# Recognition of a PqqD family protein by a nanobody

The target was a bacterial protein of the PqqD family. Its site consisted mainly of strands bearing methionines and other nonpolar side chains, bordered by loops and helices that carried glutamates.

Target sequence: MDEKYFSRKACWHTMEGQLVVHDSFSEHAPRMITMEPWYAVVFMSADGEHTVGDFVIQMAAQYEAGEPAGLREQIHEIMGTLIEEGILRLHEEPEPLPTYFAEEYFEQDAEIRNQQMQADGLID

Starting binder, a 121-residue nanobody: EVQLVESGGGLVQPGGSLTLSCAASGFTFSDSLMAWYRQAPGKKRELVAGIDSGGGAVYMDSVKGRFTISRDNAKNSVYLQMNSLRAEDTAVYYCARPRIIGPRLDGFGHWGQGTLVTVSS

Co-folded model of the target and the binder:
Amino acid sequence: MDEKYFSRKACWHTMEGQLVVHDSFSEHAPRMITMEPWYAVVFMSADGEHTVGDFVIQMAAQYEAGEPAGLREQIHEIMGTLIEEGILRLHEEPEPLPTYFAEEYFEQDAEIRNQQMQADGLID
Amino acid sequence: EVQLVESGGGLVQPGGSLTLSCAASGFTFSDSLMAWYRQAPGKKRELVAGIDSGGGAVYMDSVKGRFTISRDNAKNSVYLQMNSLRAEDTAVYYCARPRIIGPRLDGFGHWGQGTLVTVSS
């Protein structure tokens, strides 16, 4: 998975600094989702323009003593969970996020968002 | 067992008001985010409003200024005050507990059975 890019595929906003995700498109949709902190970091890092391997390197660089044992495996496990939940996907080429997944949900214009989603085939 | 039971739906004229209630049990309500969703006939279920454990609230654009979400942690209850009702507010309204993704096994999301709101002249 390290050679693949990863993207979030749900809308999100924050409430008092807590990430809240609105899953509208997975097989489990519709859902309101919250996450434990490490899961939220991975979801918010999923911009479609970095590989999983790039993300592991970036996270490892945060540790003064060097990469903790099992960091890559832990990140892969978290990504696997988010993929299974239907709110993260892997892909072969960099793809910038559409605005409706990139920006905070309640800061978006609802009409423009819905038009973009319709044009992209996510809604009818 | 987690249970969410909605009440307070009914028939109301345009411009009228209703208060929906949701009684929650089977989980630590005071720590949970809660939400109201609605589903109009032939449409997908959509978020109406959400409330965090401290009472902070968010609203979809079409209900801002008309609807108020609130909670009473002592009664394990969430409320939706709906004012200035319009025909397009006609839907089944659902109380929801979020899915919590993480290593914990008790993070399941839940829906109530719903309560019908009909806005008709």

All structures and binding outcomes described here were computed, and none came from experiment. Numbering is sequential along each chain and follows no antibody scheme, and residues belong to the binder unless marked as the target's.

At the start, the binder's CDR3 loop ran alongside target residues Met32 to Glu36, pairing backbone with backbone. CDR1 and the framework gathered around target Met32, while CDR2 lay against target Met15. Each step applied one or more swaps to the parent, meaning the best design up to that point.

## 1. p.Arg104Gly

Arg104 in CDR3 had no lasting contact with the target. The predicted verdict on p.Arg104Gly was reduced binding, and the parent was kept. Glycine made no lasting contact either, so the contacts did not explain the loss. Its flexibility may have loosened the loop.

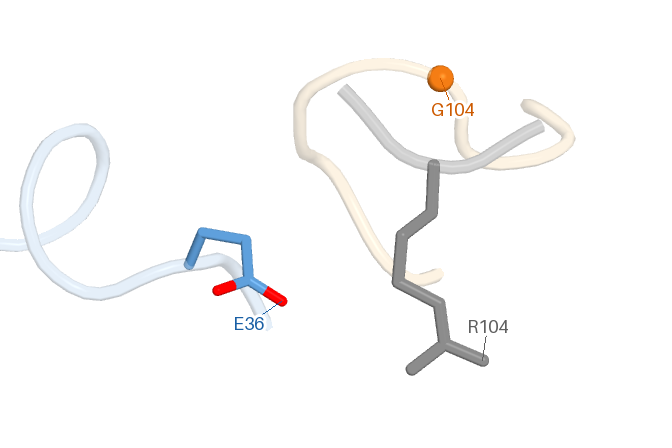
The p.Arg104Gly swap near target Glu36, with the old side chain in gray, the new residue in orange and the target in blue. Each close-up shows one of several predicted models, with close polar atoms joined by dashes; only those that persist from model to model count as bonds in the text.

## 2. p.Ala57Thr and p.Gly107Ser

Ala57 in CDR2 only grazed target Met15, and Gly107 in CDR3 had no regular partner. With p.Ala57Thr and p.Gly107Ser together, predicted affinity improved over the parent, and both were carried forward. Thr57 still grazed target Met15 and Ser107 found no partner, so the contacts gave no explanation, and neither swap could be credited alone.

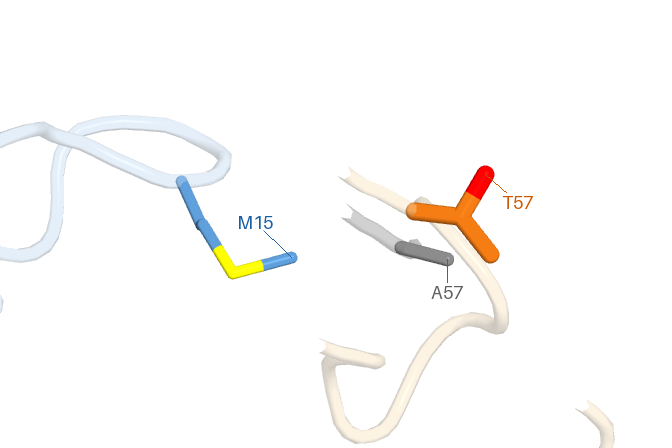
The p.Ala57Thr swap beside target Met15.

## 3. p.Ile101Leu

Ile101 in CDR3 nestled among target Ile33, Tyr39, Leu82 and Glu85, with its backbone hydrogen-bonded to those of target Thr34 and Glu36. The p.Ile101Leu swap was predicted to be detrimental to binding relative to the parent, and was dropped.

Leucine kept the backbone bonds but traded target Tyr39 and Leu82 for target Met35. Target Tyr39 also lost its packing with Pro103 and bonded to the Gly102 backbone. Moving the side chain's branch point probably altered how the loop was seated.

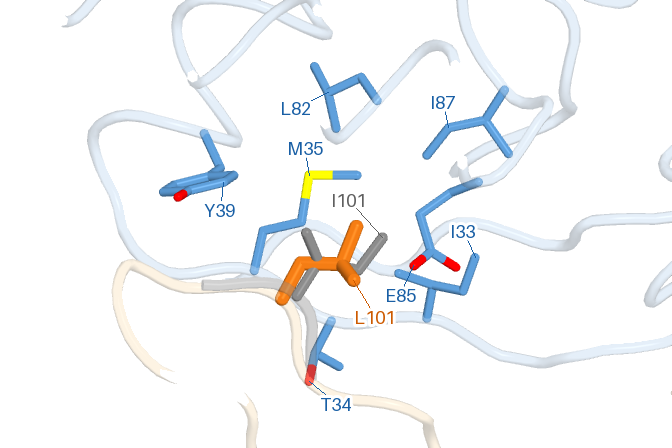
The p.Ile101Leu swap among target Ile33, Met35, Tyr39, Leu82 and Glu85.

## 4. p.Ile101Thr

The p.Ile101Thr swap put a smaller, polar residue where isoleucine had met target Ile33, Tyr39, Leu82 and Glu85. According to the model, it likely diminished binding greatly, and Ile101 stayed. The complex could not be modelled reliably, leaving the new contacts unknown. Threonine branches as isoleucine does, so the missing ingredient was probably nonpolar bulk.

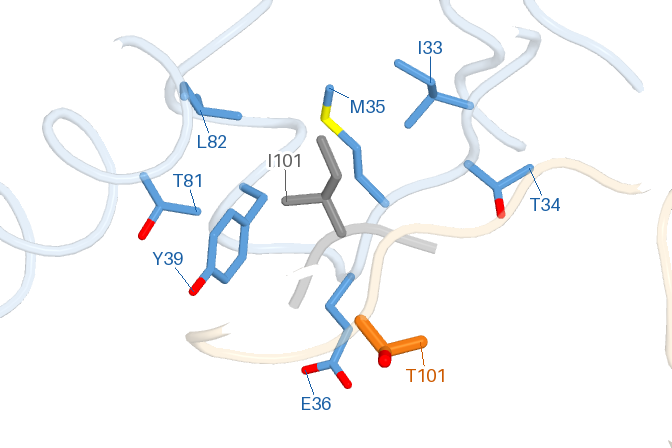
The p.Ile101Thr swap with target Ile33, Met35, Tyr39 and Leu82.

## 5. p.Thr57Tyr

Thr57 in CDR2 lay just within reach of target Met15. With p.Thr57Tyr in place, the binder was predicted to underperform the parent, which was retained. The much larger tyrosine still only brushed the same methionine. Its ring added no evident packing, and the contacts left the decline unexplained.

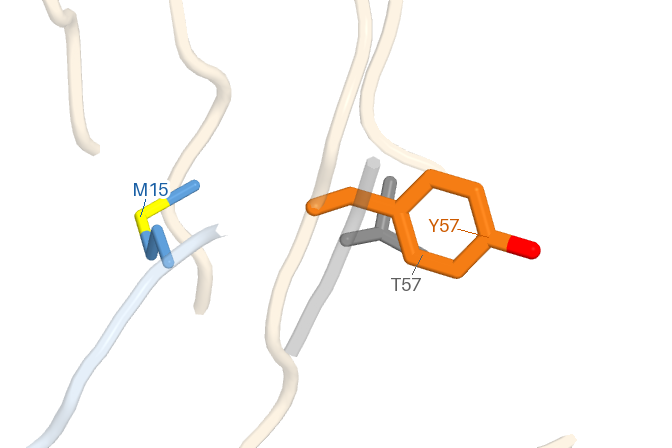
The p.Thr57Tyr swap beside target Met15.

## 6. p.Asp52Ser

Asp52 in CDR2 rested on target Met15, with its negative charge close to that of target Glu16. The computed verdict on p.Asp52Ser was improved binding, and this design became the parent.

Serine kept the methionine contact and hydrogen-bonded to target Glu16, as did the Gly56 backbone, although framework Trp111 lost touch with target Pro30. The gain probably came from replacing a repelling carboxylate with a small hydrogen-bond donor.

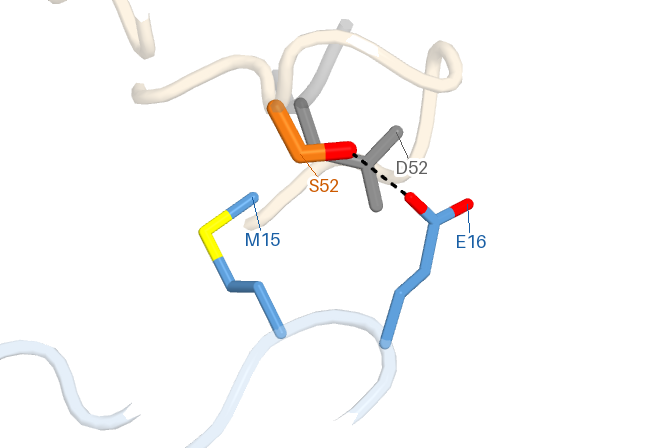
The p.Asp52Ser swap with target Met15 and Glu16.

## 7. p.Ser52Asp and p.Ile101Phe

In the new parent, Ser52 touched target Met15 and bonded to target Glu16, while Ile101 lay against target Ile33, Met35, Tyr39 and Glu85. With p.Ser52Asp and p.Ile101Phe combined, predicted affinity fell far below the parent's, and neither was kept.

The like charges were adjacent again, and target Glu16 lost its bonds to positions 52 and 56. Phenylalanine reached target Leu82 and Ile87, but neither it nor Pro103 packed against target Tyr39. Undoing step 6 presumably explained part of the loss, and the bulky ring may have added to it.

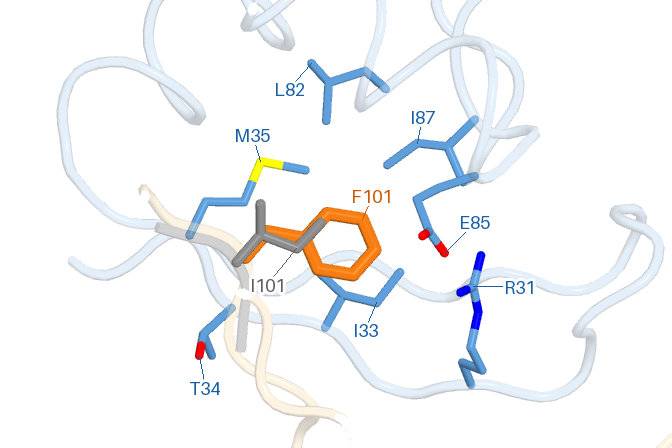
The p.Ile101Phe swap among target Ile33, Met35, Leu82, Glu85 and Ile87.

## 8. p.Ser52Leu

The p.Ser52Leu swap replaced the serine that met target Met15 and Glu16 with a larger, nonpolar residue. It was predicted to be strongly detrimental to binding, and the parent stood. Leucine touched both target residues, but the hydrogen bonds to target Glu16 disappeared, as did those from the Arg104 and Leu105 backbones to target Glu36. Covering a carboxylate without offering it a donor was probably costly.

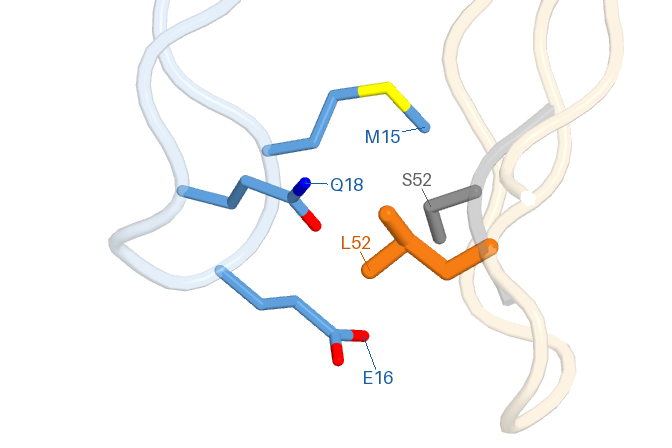
The p.Ser52Leu swap with target Met15, Glu16 and Gln18.

## 9. p.Ser52Asp and p.Tyr59Ile

Both swaps fell in CDR2, where Ser52 bonded to target Glu16 and Tyr59 skimmed target Phe106. The model indicated that p.Ser52Asp with p.Tyr59Ile likely diminished binding greatly, and both were discarded.

Aspartate again faced a like charge, and the bonds from Gly56 to target Glu16 and from Arg104 to target Glu36 were lost. Ile59 still skimmed target Phe106. Repulsion was a plausible contributor, while the swap at 59 was never examined alone.

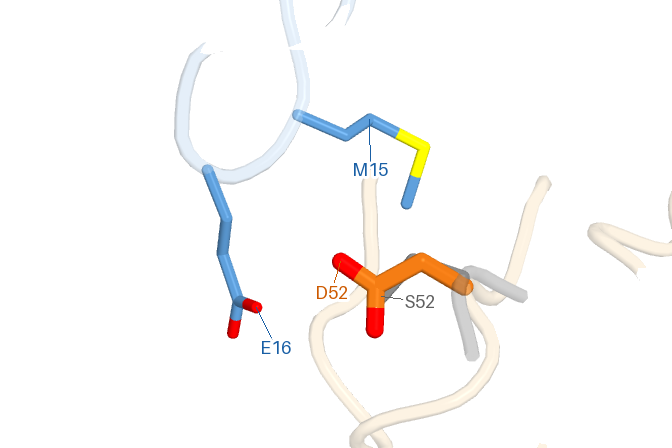
The p.Ser52Asp swap with target Met15 and Glu16.

## 10. p.Phe108Pro

Phe108 in CDR3 made no persistent contact with the target. With p.Phe108Pro in place, the binder was predicted to outbind the parent, and it became the new parent.

Proline made no persistent contact either, but Leu33 in CDR1 gained packing against target Val20, and framework Leu47 against target Met32. Because proline restricts the backbone, it may have helped indirectly by shaping CDR3. Removing the large ring could also have let the surfaces settle together.

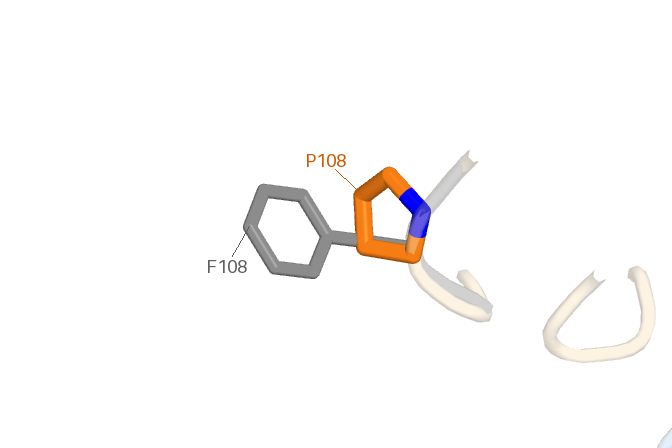
The p.Phe108Pro swap, with no target residue near enough to be shown.

## 11. p.Pro98Met

Pro98, near the start of CDR3, sat against target Met32 and Thr34. The predicted verdict on p.Pro98Met was greatly reduced binding, so proline stayed. Methionine touched only target Met32, while Ile100 took up contact with target Thr34. The compact, rigid proline had probably positioned the following residues for backbone pairing in a way that a flexible chain could not.

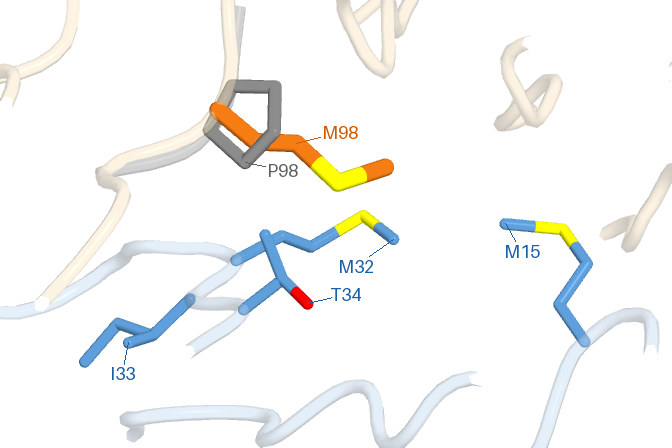
The p.Pro98Met swap with target Met15, Met32, Ile33 and Thr34.

## 12. p.Leu105Arg

Leu105 in CDR3 leaned on target Glu36 and hydrogen-bonded to it through the backbone. With p.Leu105Arg, predicted affinity stayed about level with the parent's, and the swap was not adopted. Arginine kept the backbone bond, lost the packing and formed no salt bridge. This suggested that the backbone mattered more here than the side chain.

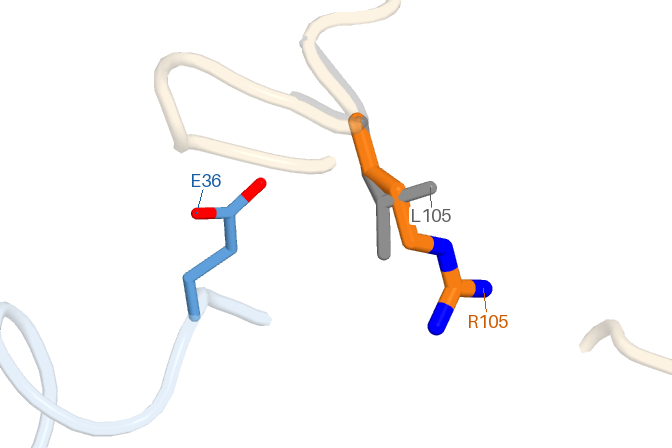
The p.Leu105Arg swap beside target Glu36.

## 13. p.Ile101Asn

Ile101 still occupied the patch formed by target Ile33, Met35, Tyr39 and Glu85. Relative to the parent, p.Ile101Asn was predicted to be highly detrimental to binding, and it was rejected. No dependable arrangement of the complex emerged. Asparagine is not much smaller than isoleucine, but its polar amide probably suited these largely nonpolar surroundings poorly.

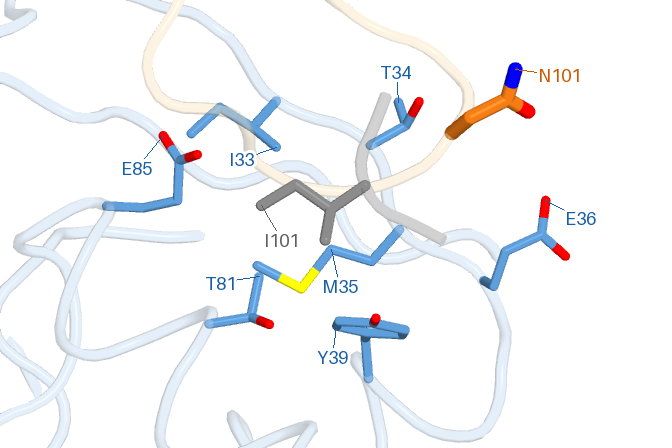
The p.Ile101Asn swap with target Ile33, Met35, Tyr39 and Glu85.

## 14. p.Arg104Leu

By this stage, Arg104 held target Glu36 through both a salt bridge and a backbone hydrogen bond. According to the model, p.Arg104Leu likely had little effect on binding, and the parent was kept. Leucine preserved the backbone bond and replaced the salt bridge with packing, while Leu33 lost contact with target Val20. The charge thus seemed dispensable, which fitted the idea that glycine's flexibility had caused the loss in step 1.

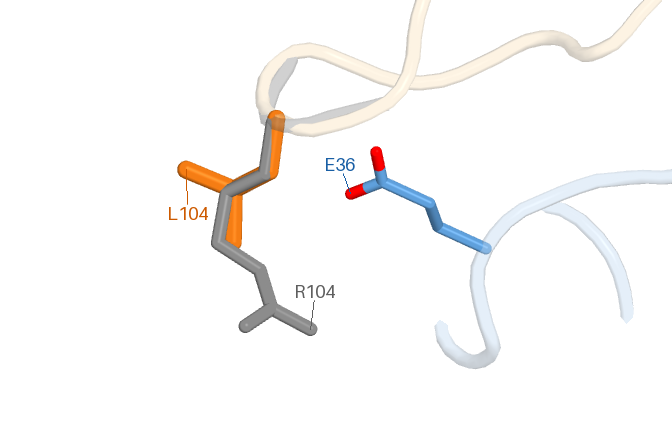
The p.Arg104Leu swap beside target Glu36.

## 15. p.Arg99His

Arg99 in CDR3 paired its backbone with target Met32 and Thr34. Its side chain lay on target Ile33 and formed a salt bridge with target Glu85, despite the nearby positive charge of target Arg31. With p.Arg99His in place, the binder was predicted to underperform the parent, and arginine remained.

Histidine kept the backbone pairing and touched target Arg31, Ile33 and Glu85, but a hydrogen bond replaced the salt bridge. Framework contacts also shifted toward target His22. Losing the charge pair may have outweighed any relief from repulsion.

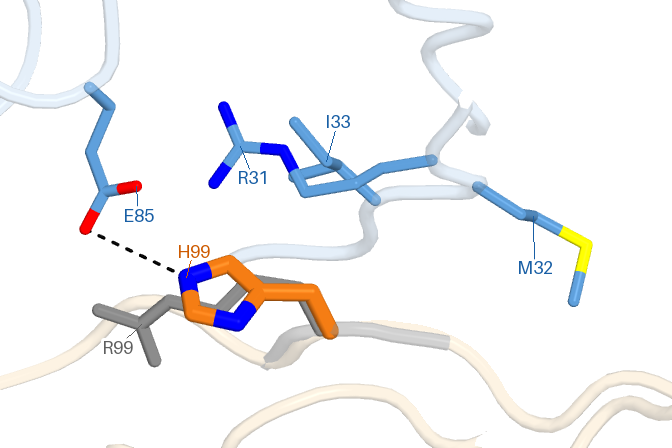
The p.Arg99His swap with target Arg31, Met32, Ile33 and Glu85.

## 16. p.Ile101Gly

The p.Ile101Gly swap removed the side chain that lay against target Ile33, Met35, Tyr39 and Glu85. The computed verdict was greatly reduced binding, and the parent stood. The binder could no longer be placed on the target with confidence. Glycine can make the same backbone bonds in principle, so side-chain packing was probably needed to secure this segment.

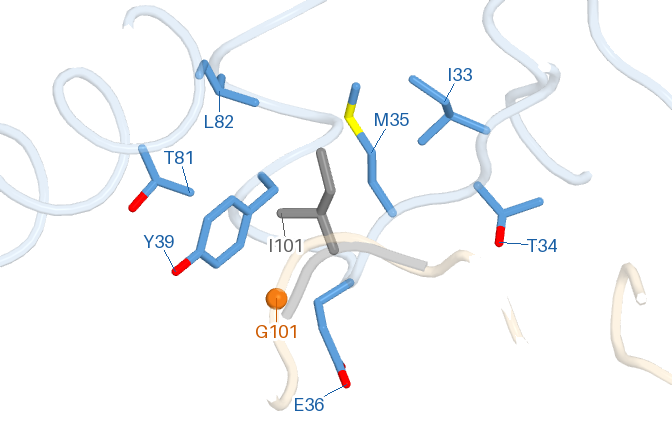
The p.Ile101Gly swap with target Ile33, Thr34, Met35, Glu36 and Tyr39.

## 17. p.Arg99Lys

The p.Arg99Lys swap conserved the charge of the arginine that rested on target Ile33 and paired with target Glu85. Predicted affinity diminished versus the parent, and the swap was set aside.

Lysine kept the salt bridge and backbone pairing and remained near target Arg31, but it no longer packed against target Ile33. As with histidine, the contacts gained in step 10 were lost. Charge alone therefore seemed insufficient, and arginine probably served best by combining it with packing.

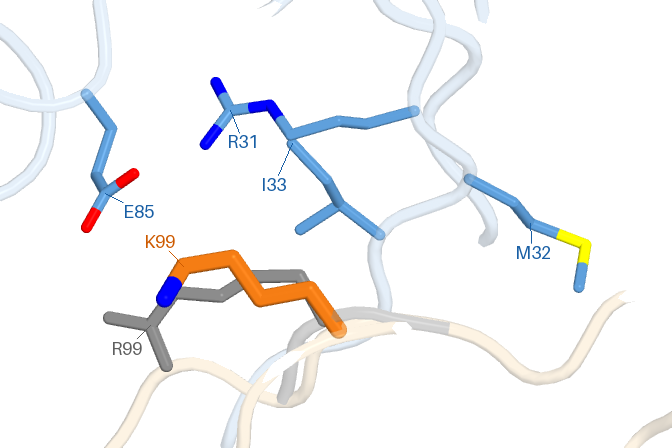
The p.Arg99Lys swap with target Arg31, Met32, Ile33 and Glu85.

## 18. p.Ile51Val

Ile51 in CDR2 made only glancing contact with target Met15. The p.Ile51Val swap was predicted to be roughly neutral for binding, and the parent was retained. Valine made the same marginal contact, suggesting that the extra carbon had contributed little.

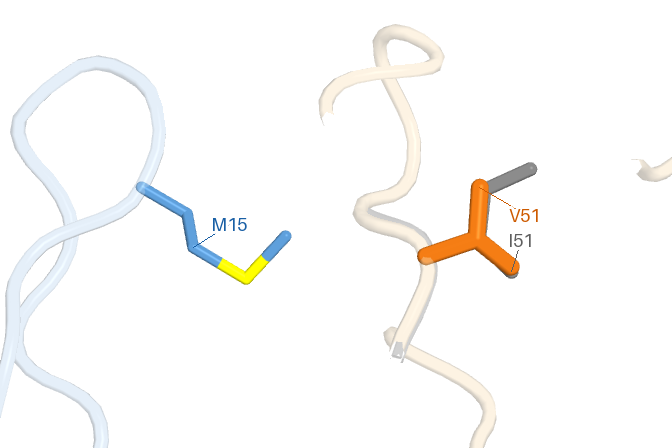
The p.Ile51Val swap beside target Met15.

## The final design and the target's preferences

The best design was the one formed in step 10, carrying p.Asp52Ser, p.Ala57Thr, p.Gly107Ser and p.Phe108Pro. It was predicted to bind far better than the starting nanobody, and its interface was modelled with confidence.

Final sequence: EVQLVESGGGLVQPGGSLTLSCAASGFTFSDSLMAWYRQAPGKKRELVAGISSGGGTVYMDSVKGRFTISRDNAKNSVYLQMNSLRAEDTAVYYCARPRIIGPRLDSPGHWGQGTLVTVSS

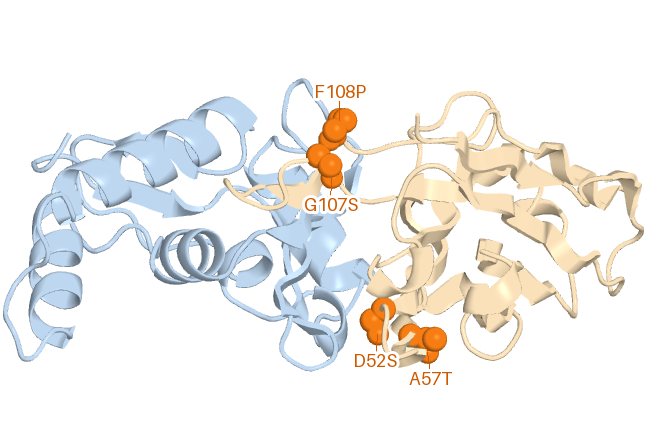
The whole final complex, with the target in pale blue, the binder in pale orange and the side chains that differ from the start as orange spheres.

The predictions favored a CDR3 that paired its backbone with target Met32, Thr34 and Glu36 and supported that pairing with well-fitted side chains. These were a compact proline at 98, an arginine at 99 reaching both target Ile33 and Glu85, and above all a nonpolar isoleucine at 101, where even leucine fell short. Leu33, Ala35, Tyr37, Arg45, Leu47 and Val58 supplied further packing but were never varied.

In CDR2, the predictions favored a small, uncharged hydrogen-bond donor at 52, facing target Glu16. Away from direct contact, they preferred proline at 108, and Thr57 with Ser107 as a pair. Positions 104 and 105 bonded to target Glu36 through their backbones and accepted either arginine or leucine.

The choices they disfavored were an acidic or bulky nonpolar residue at 52, tyrosine at 57, methionine at 98, histidine or lysine at 99, glycine at 104, and glycine or a polar side chain at 101.